The target was a DUF7296 family protein from Enterococcus: MKRTLDTVIGIARQNNSGGFFIDNEDVSVFVAVEGTGQQDAHRRFNYIVEPHSSYCSCCGERWYGLDFTGWPAPENGVTMKNFTDVEDDEEANCVLHLLDGTKKRCRYTDD

The starting design was a minibinder of 67 residues: QGPYAMPGLTPAEIREQLREFEPRLATKRRHLAEARAAGAPERNIANLEKIVRQSEGIIRDLRAELQ

This is the structural model for those sequences.
Amino acid sequence: MKRTLDTVIGIARQNNSGGFFIDNEDVSVFVAVEGTGQQDAHRRFNYIVEPHSSYCSCCGERWYGLDFTGWPAPENGVTMKNFTDVEDDEEANCVLHLLDGTKKRCRYTDD
Amino acid sequence: QGPYAMPGLTPAEIREQLREFEPRLATKRRHLAEARAAGAPERNIANLEKIVRQSEGIIRDLRAELQ
């Protein structure tokens, strides 16, 4: 479809604030967000993580901002190849949020 | 919602998103100010600055679409 040519994927990692990671149907150690551009991806990311956000002056924000290239994103940018299906849910480290609203628990790698 | 090819938000959706994001930006600016005043670690301040910049960008783009 033409929309796939205009899409980007951003990736964000959770801060280990309080010594734990939130891990559920919406978020995991990583959250990946597909958008129609970087600003759309940022907007969607904000909606997704707001219920799972926290702030402490000593620990900082729970969520790092989205990255599209560079750490933790791959050097050449995030593509669907960075996300693999898992057979066991315990292997999932990421929830990928697609443009159509589908959420996929999967495994993210930055290589 | 018209039959237009442009994938975008309606004006009503834009206004609703501004009502949600403007208070969030204000909260993140307060956190940044508090972190600076408390002498928080440089890494925490840098991340808050990034979050504020990203939030400002979202709002700027939403406002521009209403014009």
């Amino acid at each position: 479809m033409k929309r796939t040519l205009d899409t980007v994927i951003g990736i964000a990692r959770q801060n280990n604030s309080g010594g734990f990671f939130i891990d559920n149907e919406d978020v995991s150690v990583f959250v990946a967000v597909e958008g129609t551009g970087q600003q759309d991806a940022h907007r969607r990311f904000n909606y997704i993580v707001e219920p799972h956000s926290s702030y402490c002056s000593c620990c900082g924000e729970r969520w790092y901002g989205l990255d599209f290239t560079g750490w933790p994103a791959p050097e050449n940018g995030v593509t669907m190849k960075n996300f693999t299906d898992v057979e066991d849910d315990e292997e999932a480290n990421c929830v990928l949020h697609l443009l159509d609203g589908t959420k996929k628990r999967c495994r993210y790698t930055d290589d | 919602q018209g039959p237009y090819a442009m994938p975008g938000l309606t004006p009503a959706e834009i206004r609703e998103q501004l009502r949600e994001f403007e208070p969030r930006l204000a909260t993140k600016r307060r956190h940044l100010a508090e972190a600076r005043a408390a002498g928080a670690p440089e890494r925490n301040i840098a991340n808050l600055e990034k979050i504020v910049r990203q939030s400002e960008g979202i709002i700027r783009d939403l406002r521009a679409e209403l014009q």

The site had two parts. A helical stretch of the target presented Gln39, Asp40, His42, Arg43, Asn46, Tyr47 and Glu50, and an adjoining loop region presented Tyr55, Glu61 and the run from Trp63 to Asp67. Two binder helices lay across both parts. All structures and outcomes described here came from computation, and no affinity was measured.

The first mutant was Asn47→Asp, in the binder's second helix. Asn47 hydrogen-bonded to the backbone of target Trp63 and rested against target Tyr64. The substitution was predicted to diminish binding, and the mutant could not be placed reliably on the target. Aspartate has nearly the shape of asparagine but cannot donate a hydrogen bond from its side chain, and its charge may also have suited this acidic loop poorly.

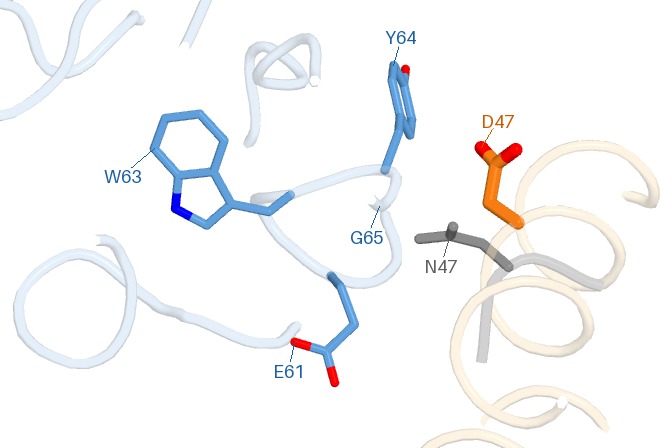
Asn47→Asp near target Glu61, Trp63, Tyr64 and Gly65, with the old side chain in gray, the new one in orange and target residues in blue. These views use one predicted model apiece and draw its polar contacts as dashes; a bond that most other predictions lack is treated as absent in the text.

His31→Leu altered the first helix, where the histidine lay against target Tyr55, made a backbone hydrogen bond to it, and hydrogen-bonded to target Glu61. Predicted binding diminished, and no dependable arrangement of the complex emerged. Leucine offers neither a flat ring for the tyrosine nor a polar group for the glutamate, which may explain the loss.

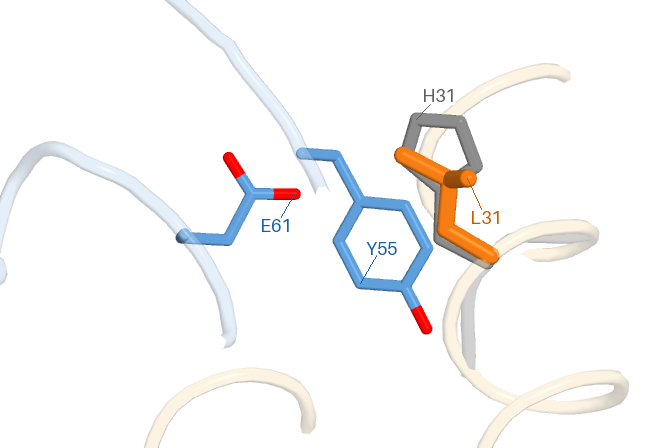
His31→Leu, overlaid on the earlier pose, with target Tyr55 and Glu61.

In Ile58→Leu, a second-helix residue touching target His42 and Arg43 was exchanged for its isomer. This was predicted to boost binding greatly, and the mutant became the best design so far. Leu58 touched the same residues, so the contacts alone did not explain the gain. Leucine branches farther from the backbone and favors helices more than isoleucine does, and either property might have improved the fit.

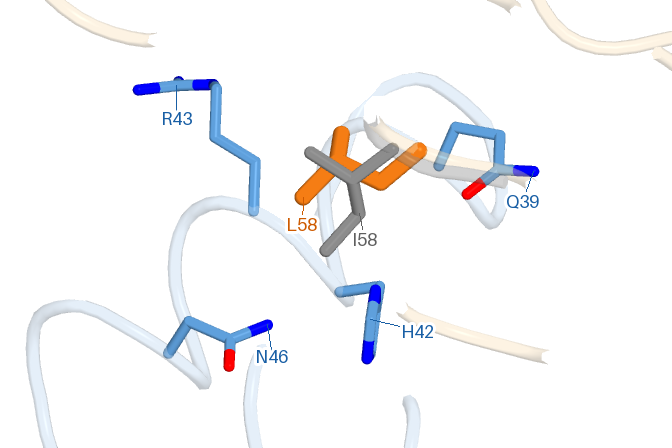
Ile58→Leu beside target Gln39, His42, Arg43 and Asn46.

On the Leu58 design, His31→Gly removed the side chain that met target Tyr55 and Glu61. A large drop in binding was predicted, and the mutant's position on the target became uncertain. Glycine probably carried a double cost, since it supplies no side-chain contacts and tends to destabilize a helix.

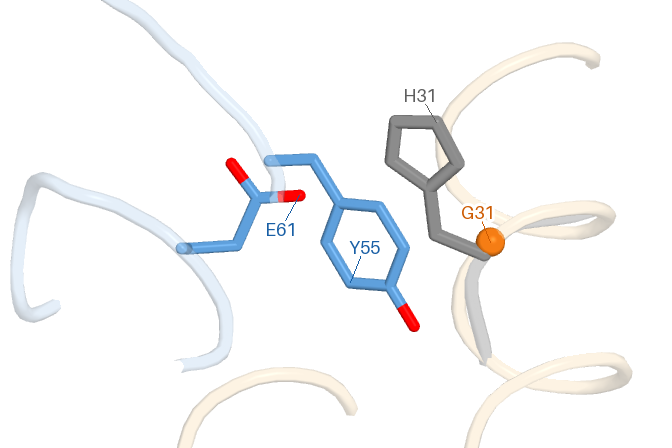
His31→Gly, overlaid on the earlier pose, with target Tyr55 and Glu61.

Met6→Ser/Glu20→Val/Ile51→Lys changed three regions of the binder. Met6, in a loop, had no consistent partner on the target. Glu20, in the first helix, lay against target Tyr47 and hydrogen-bonded to it, while Ile51, in the second, touched target Glu61. The combination was predicted to diminish binding sharply and gave no trustworthy complex. Losing the hydrogen bond or crowding a charge into the interface could have been responsible, but the effects could not be separated.

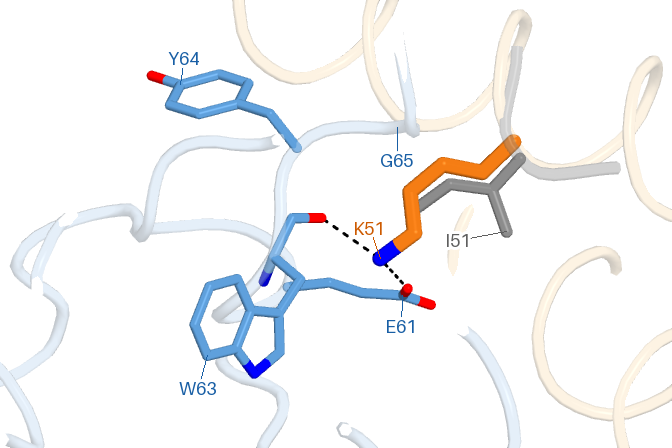
Ile51→Lys near target Glu61, Trp63, Tyr64 and Gly65.

Gln17→Trp enlarged a first-helix residue that rested on target Arg43 and Tyr47. The prediction was for diminished binding. Trp17 lay against target Gln39, Asp40 and Arg43, but other contacts disappeared: binder Phe21 left target Tyr47, binder Arg24 no longer pressed against target Glu50, and binder Leu58 left target Arg43. The bulky ring apparently found room at the expense of its neighbors.

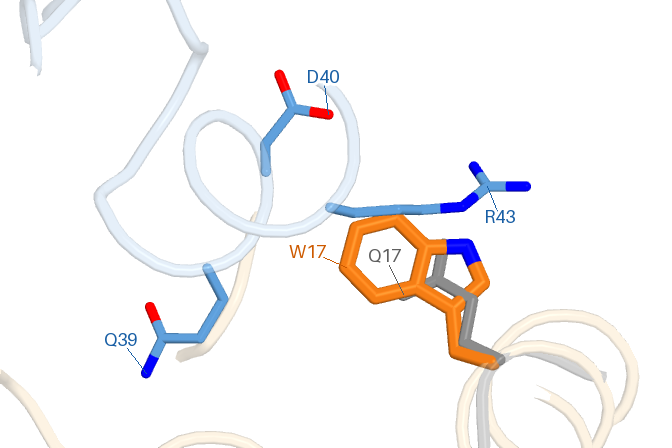
Gln17→Trp with target Gln39, Asp40 and Arg43, the old binder overlaid on the new pose.

The next mutant was Pro3→Ser/Pro7→Ala/Leu48→Lys. Of the binder's loop prolines, Pro3 made no regular contact and Pro7 formed a backbone hydrogen bond to target Arg3. Leu48, in the second helix, touched target Glu61. Predicted binding was greatly diminished, with no reliable docked structure. A looser loop or the loss of leucine's nonpolar surface might each have contributed. Placing a lysine near a glutamate was evidently not enough to offset the cost.

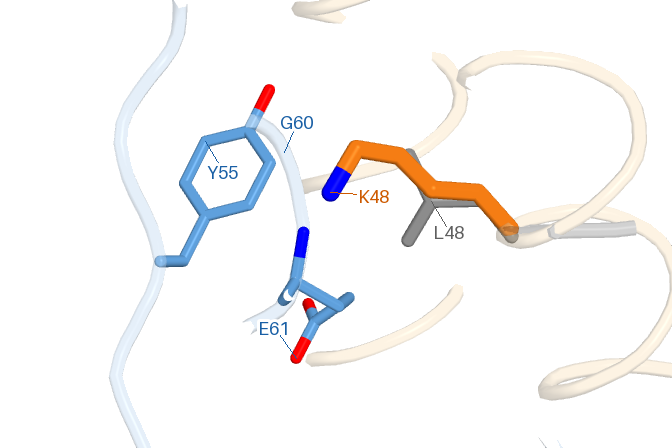
Leu48→Lys, overlaid on the earlier pose, with target Tyr55, Gly60 and Glu61.

Arg24→Trp replaced a first-helix arginine that lay against target Glu50 and formed a salt bridge with it. This substitution was predicted to diminish binding. Trp24 touched target Asn46 and hydrogen-bonded to Glu50. In this setting, the ring contact and a neutral hydrogen bond seemingly did not repay the loss of the charge pair.

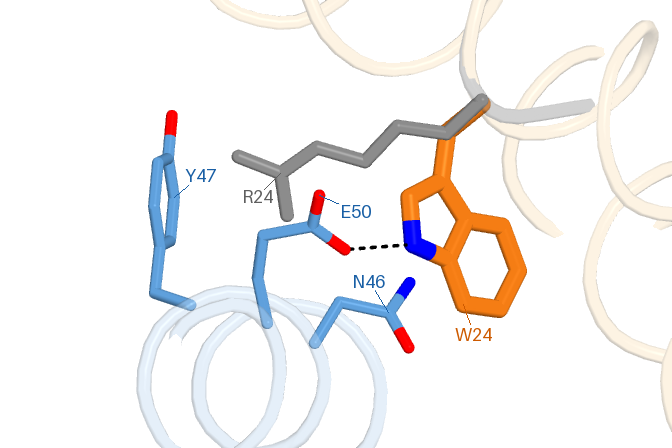
Arg24→Trp beside target Asn46, Tyr47 and Glu50.

Ser55→Gln lengthened a second-helix side chain that only grazed target His42. Binding was predicted to diminish, although Gln55 reached target Asn46 and formed a hydrogen bond. The contacts did not account for this result. In general, a new hydrogen bond need not be a net gain, because both partners must give up water to form it.

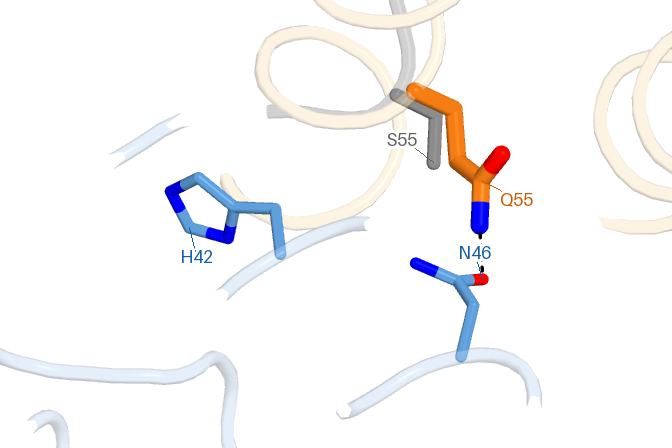
Ser55→Gln beside target His42 and Asn46.

Gln17→Tyr/Phe21→Val/Arg43→Lys combined two substitutions in the first helix with one in the second. Gln17 touched target Arg43 and Tyr47, Phe21 covered target Arg43, Asn46 and Tyr47, and the binder's own Arg43 brushed target Tyr64. Together they were predicted to diminish binding severely. Tyr17 kept only the contact with target Arg43, and neither Val21 nor Lys43 held on to the target. Removing the broad phenylalanine ring was a plausible cause, though it was not tested alone.

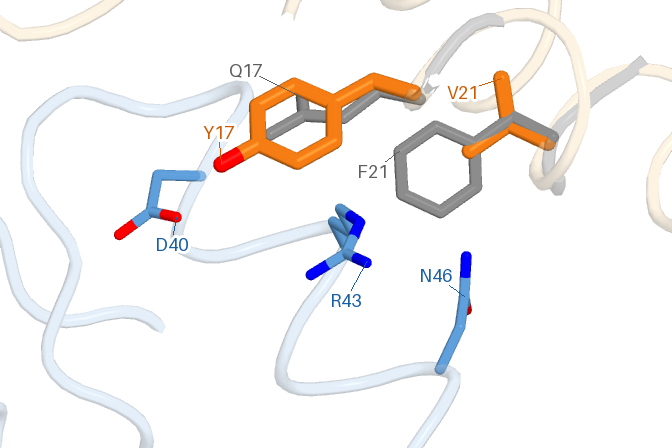
Gln17→Tyr and Phe21→Val with target Asp40, Arg43 and Asn46, the old binder overlaid on the new pose.

His31→Phe put a different ring at the position facing target Tyr55 and Glu61. It was predicted to diminish binding. Phe31 still lay against Tyr55 but could not hydrogen-bond to Glu61, and binder Asp61 lost its contact with target Gln39. Taken with the leucine and glycine mutants, this suggested that a ring helped to seat the binder and that histidine's polar nitrogen added a further hold.

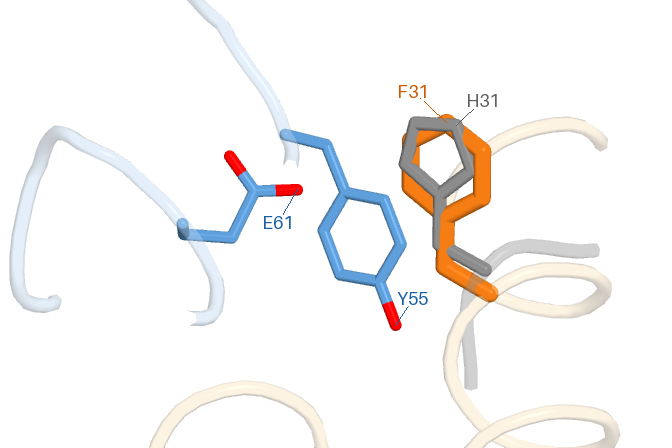
His31→Phe between target Tyr55 and Glu61.

Leu58→Lys introduced a charge where leucine rested against target His42 and Arg43. The result was a steep fall in predicted binding, and the binder had no well-defined placement. Lysine probably fitted poorly because it put a positive group next to the target's arginine, in a spot that had accommodated branched nonpolar side chains.

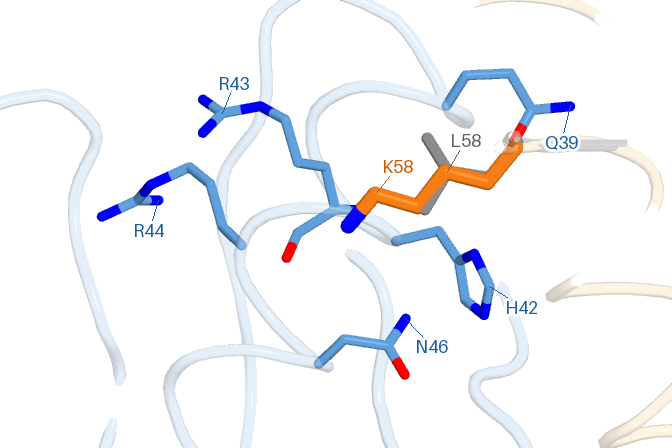
Leu58→Lys, overlaid on the earlier pose, with target Gln39, His42, Arg43, Arg44 and Asn46.

Lys28→Ala shortened a first-helix residue that ran alongside target Glu61 and formed a salt bridge to it. Diminished binding was predicted. Ala28 made no lasting contact, and binder Leu48 gained a contact with target Tyr55 while binder Leu58 lost one with target Arg43. The missing salt bridge was the simplest explanation.

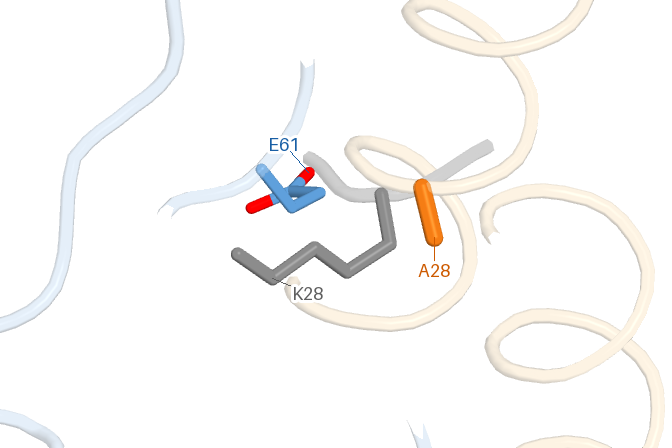
Lys28→Ala opposite target Glu61.

Lys28→Arg kept the positive charge at the position paired with target Glu61. This too was predicted to diminish binding. Arg28 hydrogen-bonded to target Asn46 and did not pair with Glu61. New contacts from binder Leu48 to target Tyr55, and from the backbone of binder Gly57 to target Gln39, did not compensate. Both mutants at position 28 lost the same salt bridge, suggesting that the placement of the charge mattered as well as its sign.

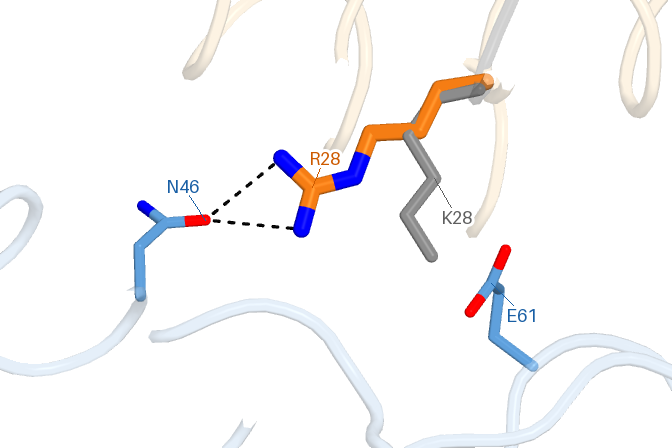
Lys28→Arg with target Asn46 and Glu61.

Glu34→Tyr changed a first-helix residue that made only glancing contact with target Tyr55. Predicted binding diminished. Tyr34 met Tyr55 just as lightly, so the added ring gained no substantial contact, and the cause of the decline remained unclear.

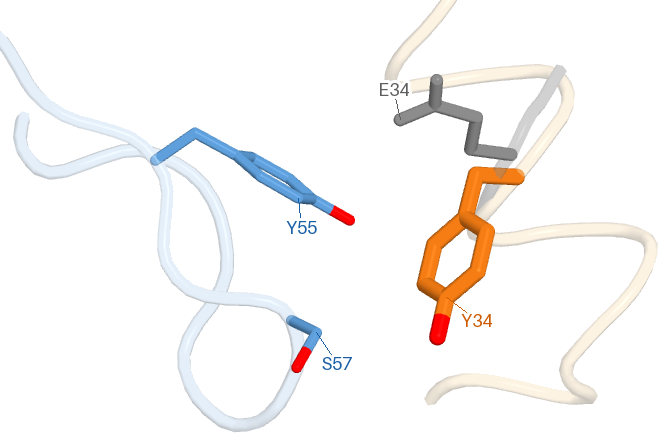
Glu34→Tyr near target Tyr55 and Ser57.

Gln17→Trp/Arg24→Trp/Leu58→Ile combined the two tryptophans with a return to the original residue at position 58. Beforehand, Gln17 touched target Arg43 and Tyr47, Arg24 paired with target Glu50, and Leu58 touched target His42 and Arg43. The triple mutant was predicted to boost binding greatly and became the best design so far.

Trp17 lay against target Gln39, Asp40 and Arg43. Trp24 now spread over target Arg43, Asn46 and Tyr47 while hydrogen-bonding to Glu50, and Ile58 met target Gln39 and His42. Binder Phe21 shifted from target Asn46 and Tyr47 to His42, binder Glu20 gained a salt bridge with target Arg43, and binder Ala35 gained a backbone hydrogen bond to target Tyr55. Binder Asp61 lost touch with target Gln39. Each tryptophan alone had been unfavorable, and leucine had earlier outperformed isoleucine, so the gain appeared to be cooperative, with Trp24 taking over the surface that Phe21 vacated. No single substitution could be given the credit.

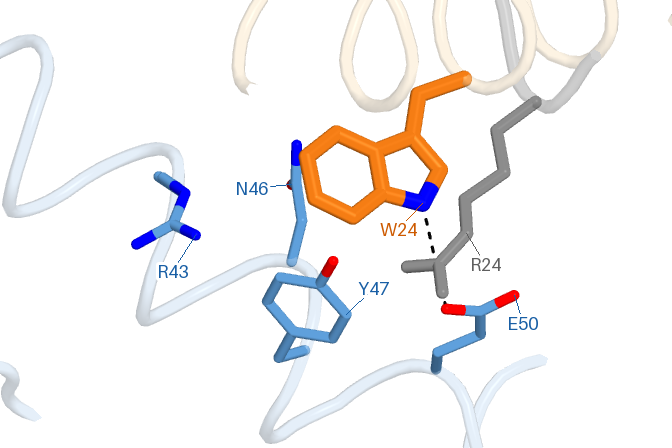
Arg24→Trp in the triple mutant, with target Arg43, Asn46, Tyr47 and Glu50.

Ser55→Gln was then made in the triple mutant, where the serine had no persistent contact with the target. Here it was predicted to boost binding, and it was carried forward. Gln55 only skimmed target Asn46, so direct contact explained little. Glutamine's greater preference for helices may have helped, but its opposite effect in the earlier design showed that the outcome depended on the surrounding residues.

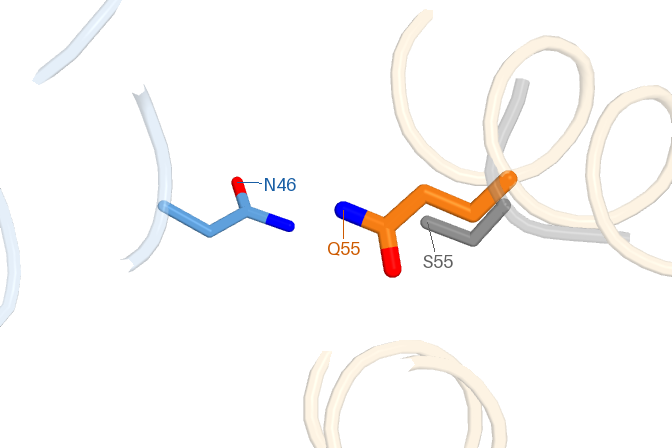
Ser55→Gln in the tryptophan-bearing design, near target Asn46.

Pro7→Glu altered a binder loop residue that, in this design, did not regularly reach the target. Predicted binding was essentially unchanged, and the substitution was not kept. Glu7 touched target Gly37 and Gln39 and hydrogen-bonded to the backbone of target Gln38, Gln39 and Asp40, while binder Asn44 lost its hydrogen bond to the backbone of target Cys59. That loss, or the cost of ordering a more flexible loop, may have cancelled the gain.

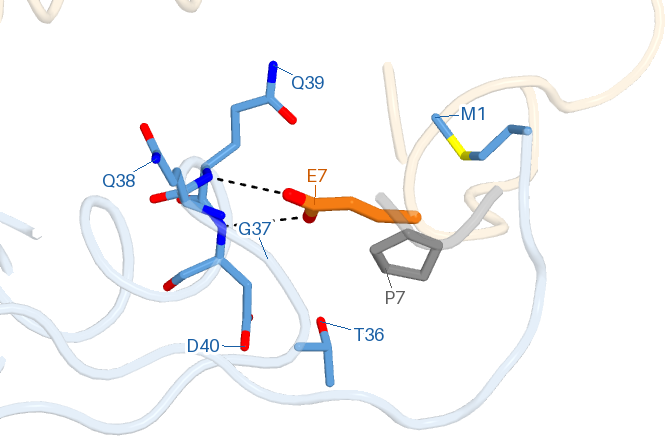
Pro7→Glu with target Met1 and Thr36 through Asp40.

The best design overall carried Gln17→Trp/Arg24→Trp/Ser55→Gln, with position 58 restored to isoleucine. Its interface was modelled with confidence, and its predicted binding was far stronger than that of the starting design. Its sequence was: QGPYAMPGLTPAEIREWLREFEPWLATKRRHLAEARAAGAPERNIANLEKIVRQQEGIIRDLRAELQ

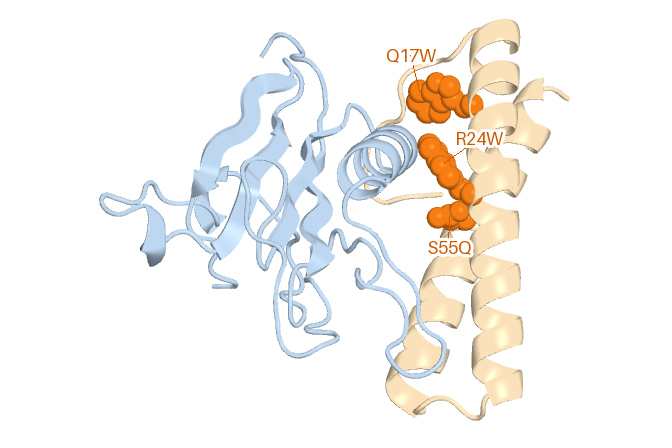
The final complex, with the target in pale blue, the binder in pale orange and the side chains that differ from the start as orange spheres.

On the target's helical stretch, the predictions favored broad aromatic cover from binder Trp17, Phe21 and Trp24, gathered around target Arg43, with binder Glu20 supplying a countercharge and a hydrogen bond to target Tyr47. Binder position 58 called for a branched nonpolar residue, leucine in the original setting and isoleucine in the successful tryptophan combination. Glutamine at binder position 55 was favored only in the latter setting.

On the target's loop region, the predictions favored precise polar partners: binder Lys28 for target Glu61, binder His31 for target Tyr55 and Glu61, and binder Asn47 for the backbone around target Trp63. Binder Asn44 and Gln54 added backbone hydrogen bonds, Lys50 paired with target Asp67, and Leu48 and Ile51 supplied nonpolar contact, although none of these was varied alone. The predictions argued against an acid at binder position 47, lysine at 58, tyrosine at 34, any of the tested replacements for Lys28 or His31, and adding either tryptophan on its own to the Leu58 design.